Designing a nanobody against a DUF1476 domain-containing protein

The surface this nanobody covers is largely helical, with exposed aromatic and aliphatic side chains among charged and polar ones. It belongs to a DUF1476 domain-containing protein from Polymorphobacter, and the sequence shown may be just one domain. All structures and binding effects described here come from calculation, not experiment.

Target sequence: MTTFDEREAGFEAKFTHDADVEFRIVARANKLLGTWAAGKLGMTPEASEDYARTVVHAEFEKAGHQGVFDKIFSDLAVRGIGISAADVRAAMDATQAEARHQIMDVA

Starting nanobody: QVQLVESGGGLVQPGGSLRLSCAASRSISSFGGMGWYRQAPGKERESVASHIIFSGNYYADSVKGRFTISRDNAKNTVYLQMNSLKPEDTAVYYCTTVGRIGRRRSWGQGTQVTVSS

The predicted pose of the binder on its target:
């Protein structure tokens, strides 16, 4: 009897080797996150687009998500925005999930 | 492994322009993007500009409005157009792939830019 987990793991391994898709999800997630943070900061639409680009850059400056967290939390704290570390992490999780949904449903 | 080859550095007077090129051994989309860093003597290496596929361009505040990053996909090449150069822009400029989990960044050998009278 073939276990469901073994088939799923093999199926997912084939699709997780698509570096373009993985990269697009990460880039999309950070754009969404930057837009969320820009909203908290009260930015104009133009400023929000520029800010989101800095968030995407932060993701790719250092591999991993800690650089993005540090940037978002610091930017909010400097402006006196009362958003907790937990709220920022929740936004990061939500935007990652939404980005994956957007990219995987279209692909 | 992506190999990166830089060119275009040199000596230029303040207010002048240079264009740096970074040719990659594979298409830029296959590794997601490229960036430019610089390091002046006695200073830490700093990010200057980056181009991230589908996400746009980033510029450090010190170069916004003066530097422009662009790419030519047919040549697997990224350019850094540097206008209105200042002595503070003097550094070795390096191109690099973007940082990604599970992947080693590739770096070029660097090209010297000197802005002086």
């Amino acid at each position: 009897m073939t276990t469901f987990d073994e088939r799923e793991a093999g199926f997912e391994a084939k699709f997780t080797h698509d570096a373009d898709v993985e990269f697009r999800i990460v880039a999309r997630a950070n754009k969404l996150l930057g837009t969320w943070a820009a909203g908290k900061l009260g930015m104009t639409p133009e400023a929000s687009e520029d800010y989101a680009r800095t968030v995407v850059h932060a993701e790719f400056e250092k591999a991993g998500h800690q650089g993005v967290f540090d940037k978002i939390f610091s930017d909010l704290a400097v402006r006196g925005i009362g958003i907790s570390a937990a709220d920022v992490r929740a936004a990061m999780d939500a935007t990652q999930a939404e980005a994956r949904h957007q990219i995987m449903d279209v692909a | 492994q992506v190999q990166l080859v830089e060119s275009g550095g040199g000596l230029v007077q303040p207010g002048g322009s240079l264009r740096l090129s970074c040719a990659a051994s594979r298409s830029i989309s296959s590794f997601g993007g490229m960036g430019w860093y610089r390091q002046a003597p006695g200073k830490e290496r700093e990010s200057v500009a980056s181009h991230i596929i589908f996400s746009g361009n980033y510029y450090a505040d010190s170069v916004k409005g003066r530097f422009t990053i662009s790419r030519d996909n047919a040549k697997n090449t990224v350019y850094l157009q540097m206008n209105s150069l200042k002595p503070e822009d003097t550094a070795v400029y390096y191109c690099t792939t973007v940082g990604r989990i599970g992947r080693r960044r590739s770096w070029g050998q660097g090209t010297q830019v000197t802005v002086s009278s």

Residues are numbered sequentially along each chain, not by an antibody scheme. In the starting model, the binder's CDR2 loop lies against target F23, R24, T54, V56, H57 and F60, while CDR3 also reaches F23 and F60. Binder Y37 forms a hydrogen bond to target E61, and binder S47 and S50 do so to target H57. Every substitution is in the binder, and each candidate is compared with the parent sequence, the best design up to that point.

What happens with F54Y+R100K, in CDR2 and CDR3 respectively?

Result: The pair is computed to be favorable and enters the parent sequence. Binder Y54 keeps the phenylalanine's contact with target R24 and adds F23. Binder R100 lay against target F23 and F60 and hydrogen-bonded to the A19 backbone; K100 keeps F23 and forms a salt bridge with D20. That charge pairing may help, although the two substitutions cannot be credited separately.

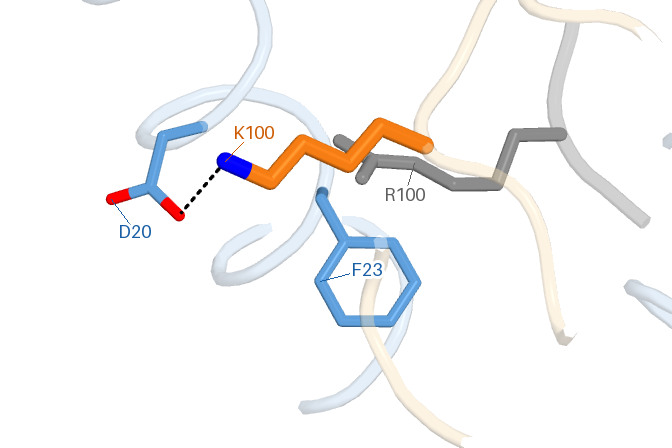
R100K near target D20 and F23, with the old binder laid onto the new pose, the old side chain gray, the new one orange and target residues blue. Throughout, dashed lines are the polar contacts of just the one model drawn; a bond that most other predictions lack is treated as absent in the text.

How does I52L, an exchange of isomers in CDR2, fare?

Result: It is strongly disfavored by the calculation and is dropped. Binder I52 rests on target V56 and F60, whereas the leucine variant cannot be placed reliably. Since the two are equally hydrophobic, this site probably depends on isoleucine's shape, which branches closer to the backbone.

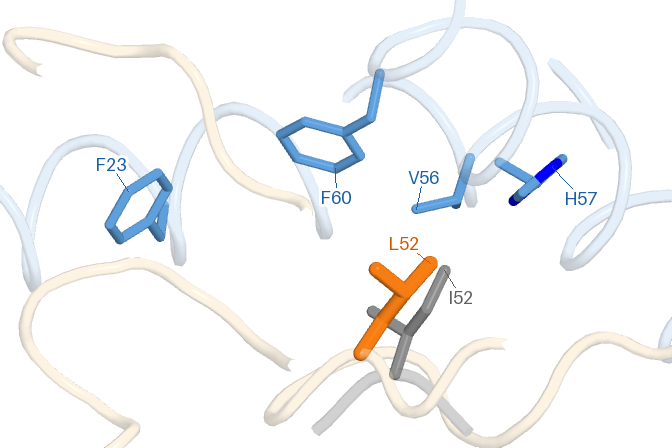
I52L with target F23, V56, H57 and F60.

What about the same exchange in CDR3, I101L?

Result: The modelled interaction is essentially unchanged, so the parent sequence stays. Binder I101 touches target E22, while L101 touches V26. Binder V98 loses contact with target F23, and K100 no longer packs against D20. Position 101 seems less particular about shape than position 52.

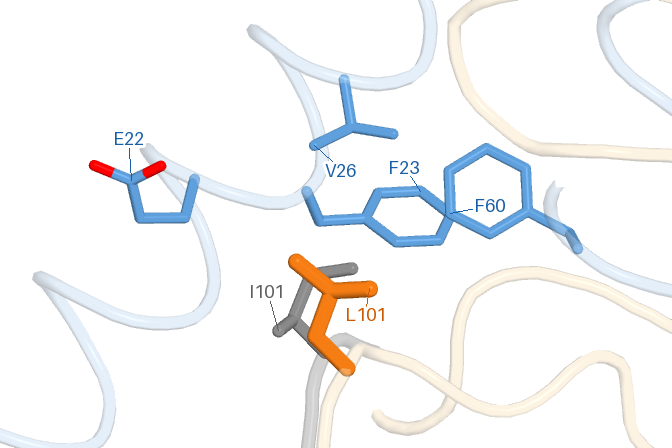
I101L with target E22, F23, V26 and F60.

What does threonine do in both CDR2 and CDR3, as Y54T+V98T?

Result: This candidate is far inferior by the score and is set aside. In the parent sequence, binder Y54 covers target F23 and R24, and binder V98 meets F23 and F60. The variant has no dependable binding geometry. Removing a ring and putting a hydroxyl beside target phenylalanines could each be costly.

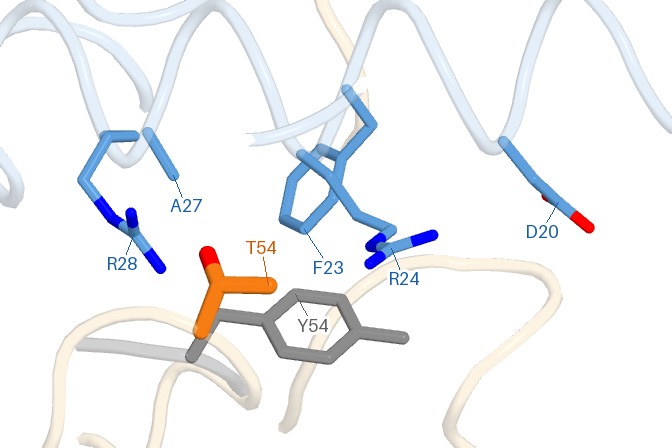
Y54T with target D20, F23, R24, A27 and R28.

How does CDR2 respond to I53V+Y58L?

Result: The calculation rates the pair about level with the parent sequence, which is retained. Binder position 53 only grazes target F23 either way, and L58 lies on target T54 and H57 as the tyrosine did. Binder S47 loses its hydrogen bond to target H57, while S50 gains one to E61. A sizeable nonpolar side chain can apparently stand in for the ring at 58.

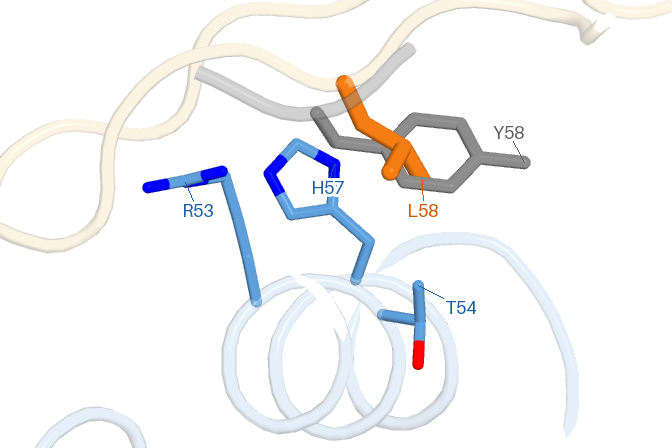
Y58L with target R53, T54 and H57.

What follows from G33F, which adds a ring to CDR1?

Result: The modelled interaction gets stronger, and G33F is carried forward. The glycine had no consistent contact, but binder F33 settles against target H57 and F60, plausibly filling empty space beside those rings. CDR3 adjusts too: binder R103 gains target F23, while V98 leaves it and I101 leaves target E22.

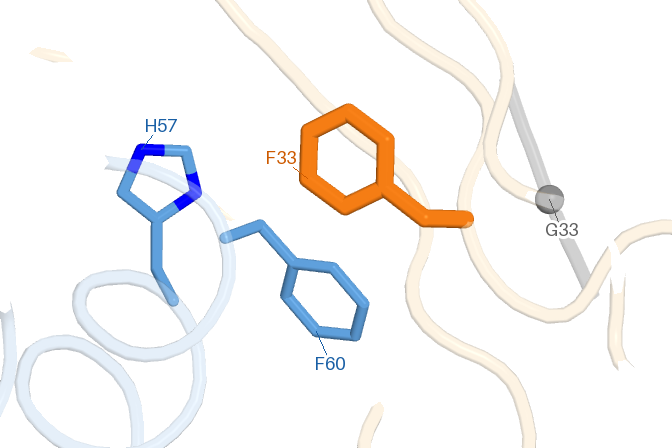
G33F with target H57 and F60, the old binder laid onto the new pose.

What is the effect of Y54L in CDR2?

Result: It is expected to reduce affinity and is not kept. In the current parent sequence, binder Y54 hydrogen-bonds to target D20 and lies against R24. Leucine preserves the R24 contact but has no hydroxyl to offer D20, which suggests that tyrosine supplies more than bulk.

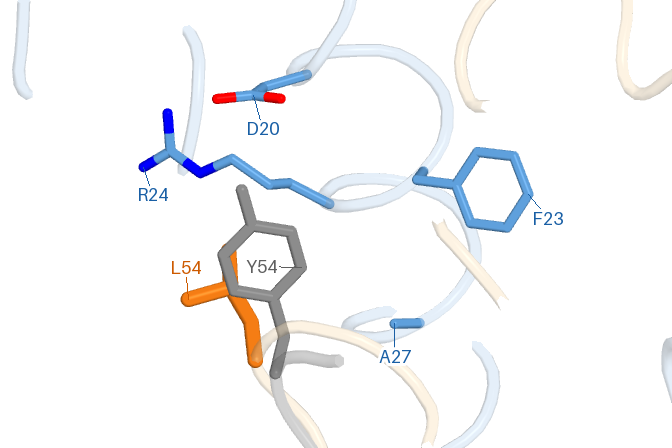
Y54L with target D20, F23, R24 and A27.

How does a positive charge in CDR2, Y58K, perform?

Result: The substitution is computed to be highly unfavorable and is discarded. Binder Y58 covers target T54 and H57, but with lysine no convincing complex emerges. A flexible, charged side chain is probably a poor cover for this patch, particularly with target R53 nearby.

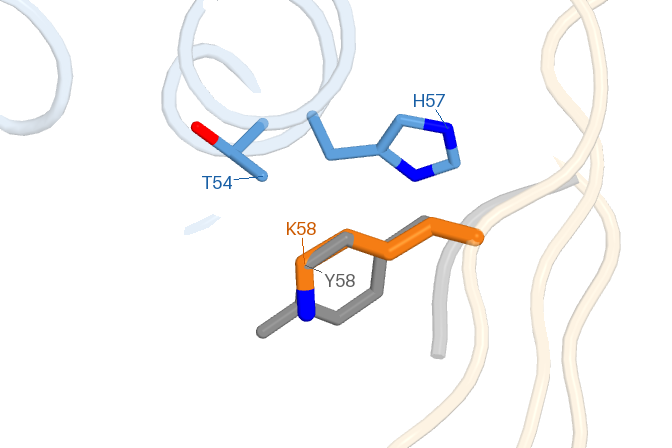
Y58K with target T54 and H57.

What does V98P do near the base of CDR3?

Result: The calculation disfavors it heavily, and valine stays. Binder V98 sits against target F60, while the proline variant's placement is uncertain. Proline restricts the backbone and lacks an amide hydrogen, so it may distort the loop as well as alter that contact.

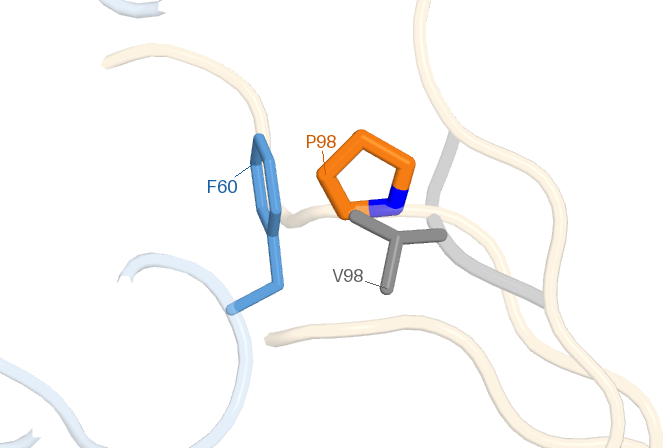
V98P with target F60.

What comes of a negative charge in CDR2, S55D?

Result: The modelled interaction gets weaker, so the parent sequence stands. Binder D55 keeps serine's contact with target V56 and even forms a salt bridge with K31, but binder F33 loses target H57. That loss, or the cost of stripping water from a carboxylate, may outweigh the new ion pair.

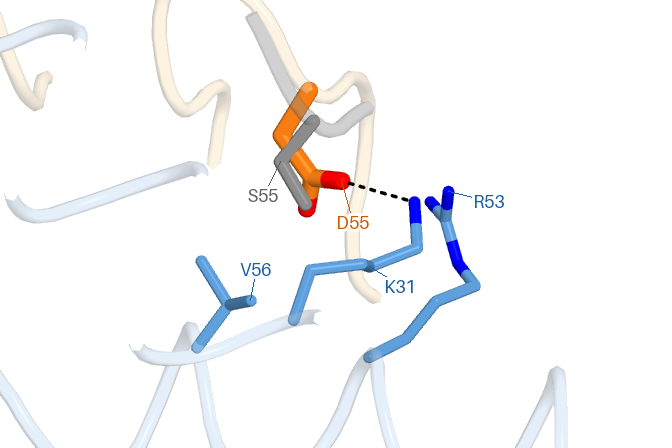
S55D with target K31, R53 and V56.

What happens when Y58G removes a CDR2 side chain?

Result: It is expected to reduce affinity sharply and is rejected. The packing of binder Y58 on target T54 and H57 disappears, leaving glycine only a faint contact with R53. Together with the leucine and lysine variants, this suggests that the patch needs substantial uncharged cover.

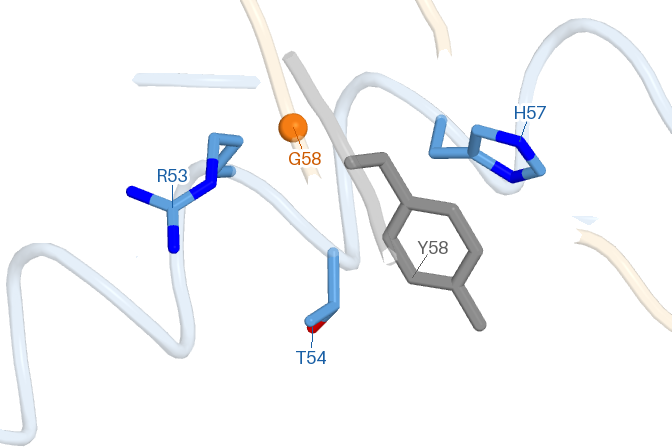
Y58G with target R53, T54 and H57.

How does Y58F+R105V, spanning CDR2 and CDR3, compare?

Result: It is markedly inferior by the score and goes no further. Binder F58 still covers target T54 and H57. Binder R105, however, had hydrogen-bonded to the backbone of target F60, and valine makes no lasting contact; binder R103 also leaves target F23. Because leucine was tolerated at 58, R105V is the likelier cause, though it is not tested alone.

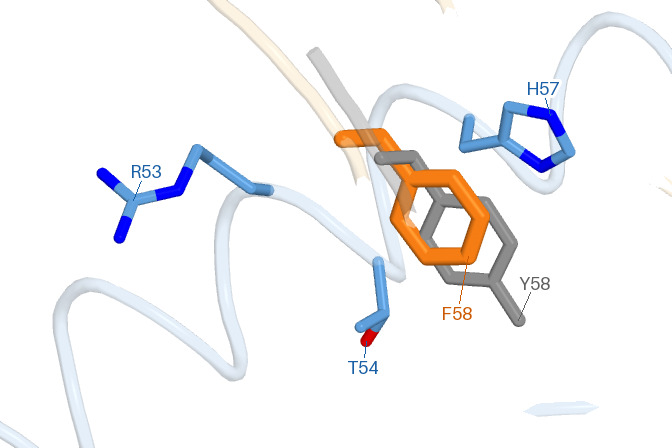
Y58F with target R53, T54 and H57.

What does a smaller CDR2 side chain do in I53A?

Result: The calculation favors it, and it joins the parent sequence. Binder A53 touches target F23 just as isoleucine did, and binder S50 loses its hydrogen bond to target H57. These contacts do not account for the gain.

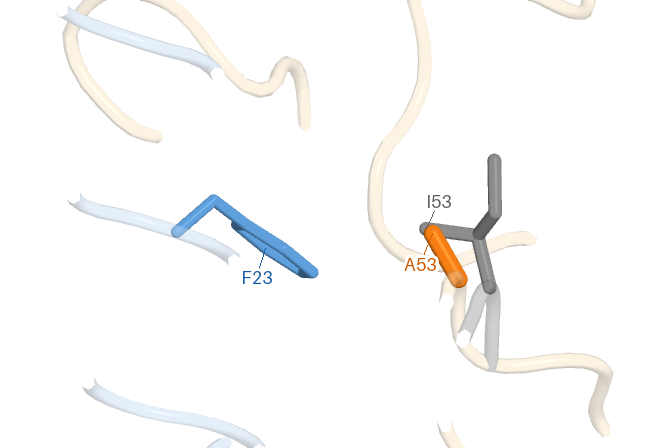
I53A with target F23.

What is the combined effect of S55G+N57D+V98I+G99S, across CDR2 and CDR3?

Result: The set is expected to enhance affinity and is carried forward. Binder I98 lies on target F60 as valine did, with more nonpolar bulk. The other changes make only light contact: binder G55 adds target K31 to the A27, R53 and V56 that serine brushed, binder D57 remains near target R53, and binder S99 newly skims target F23.

Elsewhere, binder Y54 leaves target F23 but gains a backbone hydrogen bond to K31, binder S50 regains its bond to target H57, and binder R103 adds target F60. The benefit may come from the loops settling differently, and no single substitution can claim it.

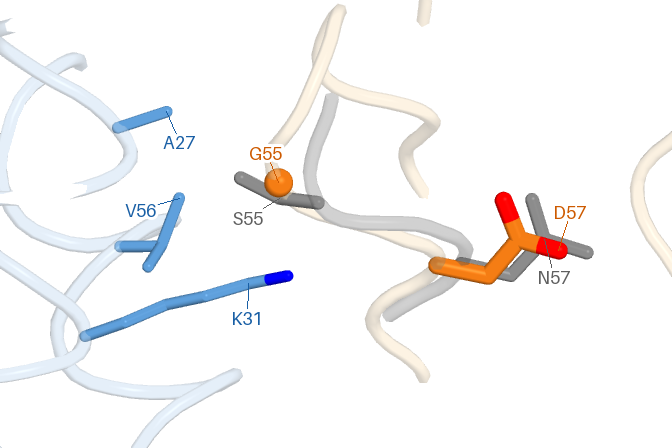
S55G and N57D with target A27, K31 and V56.

How does Y54H+D57K+Y58S+R103S, also in CDR2 and CDR3, turn out?

Result: The combination is computed to be very unfavorable and is not adopted. No trustworthy arrangement of the complex is found. The changes replace the binder tyrosines that meet target D20, R24, T54 and H57, reverse a charge near target R53, and remove binder R103, which lay on target F23 and F60 and paired with E59. Any of these could contribute.

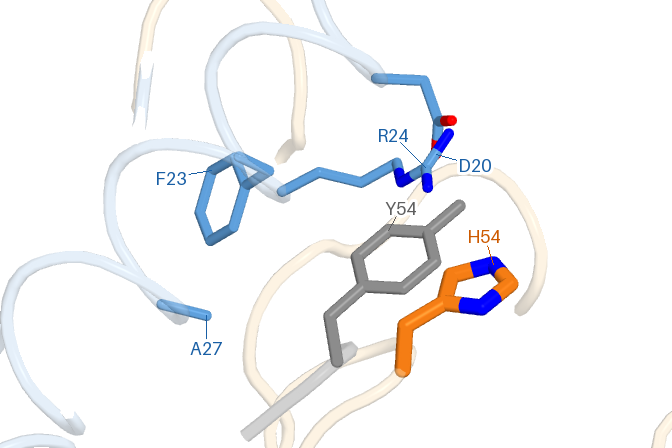
Y54H with target D20, F23, R24 and A27, the variant laid onto the earlier design's pose.

What about glycine in both of these loops, Y54G+R103G?

Result: The modelled interaction gets much weaker, leaving the parent sequence in place. Binder G54 gives up tyrosine's contacts with target D20, R24 and K31 and merely brushes A27. Binder G103 holds no stable contact, losing both the aromatic packing and the salt bridge to target E59. Both losses probably matter, but their shares are unknown.

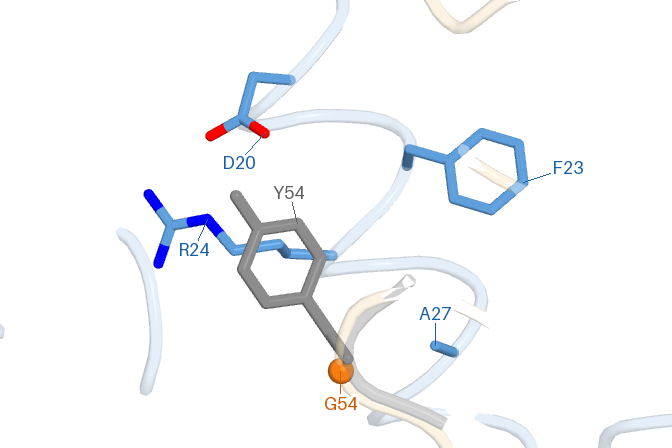
Y54G with target D20, F23, R24 and A27.

The best design overall carries G33F+I53A+F54Y+S55G+N57D+V98I+G99S+R100K. It is far superior to the starting nanobody by the score, and its interface is predicted with confidence.

Final nanobody: QVQLVESGGGLVQPGGSLRLSCAASRSISSFGFMGWYRQAPGKERESVASHIAYGGDYYADSVKGRFTISRDNAKNTVYLQMNSLKPEDTAVYYCTTISKIGRRRSWGQGTQVTVSS

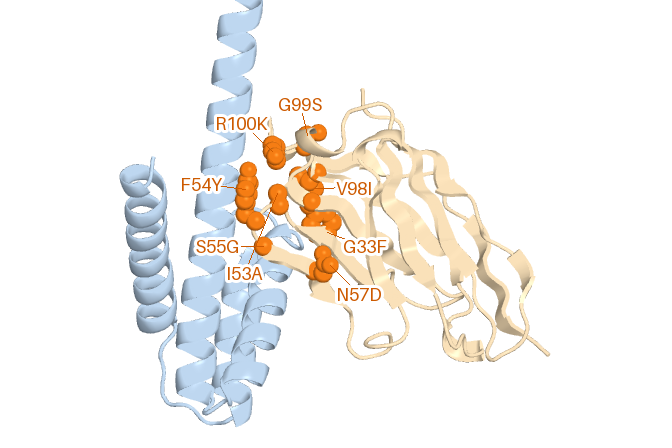
The whole final complex, with the target pale blue, the binder pale orange and side chains that differ from the start as orange spheres.

For this target, the predictions favor close nonpolar packing around its V56, H57 and F60. The binder supplies it with a phenylalanine at 33, isoleucine at 52 and valine or isoleucine at 98. Binder position 58 suits a large uncharged side chain, tyrosine or apparently leucine, over target T54 and H57.

Around that core, the favored design has polar partners for the target. Binder Y54 hydrogen-bonds to target D20 while lying on R24. Binder K100 and R103 pair with target D20 and E59 while also packing against F23, and binder R105 reaches the target F60 backbone. Binder Y37 holds target E61, and binder S47 and S50 hold target H57. The evidence for these residues, apart from Y54, comes from combined substitutions or contacts alone.

The predictions also favor a small alanine at binder position 53 and tolerate leucine at 101. They argue against leucine at 52 or 54, aspartate at 55, lysine or glycine at 58, proline at 98, and combinations that strip away the arginines at 103 or 105. Even a new salt bridge is no guarantee of a predicted gain, so each substitution is best judged along with what happens to the packing around it.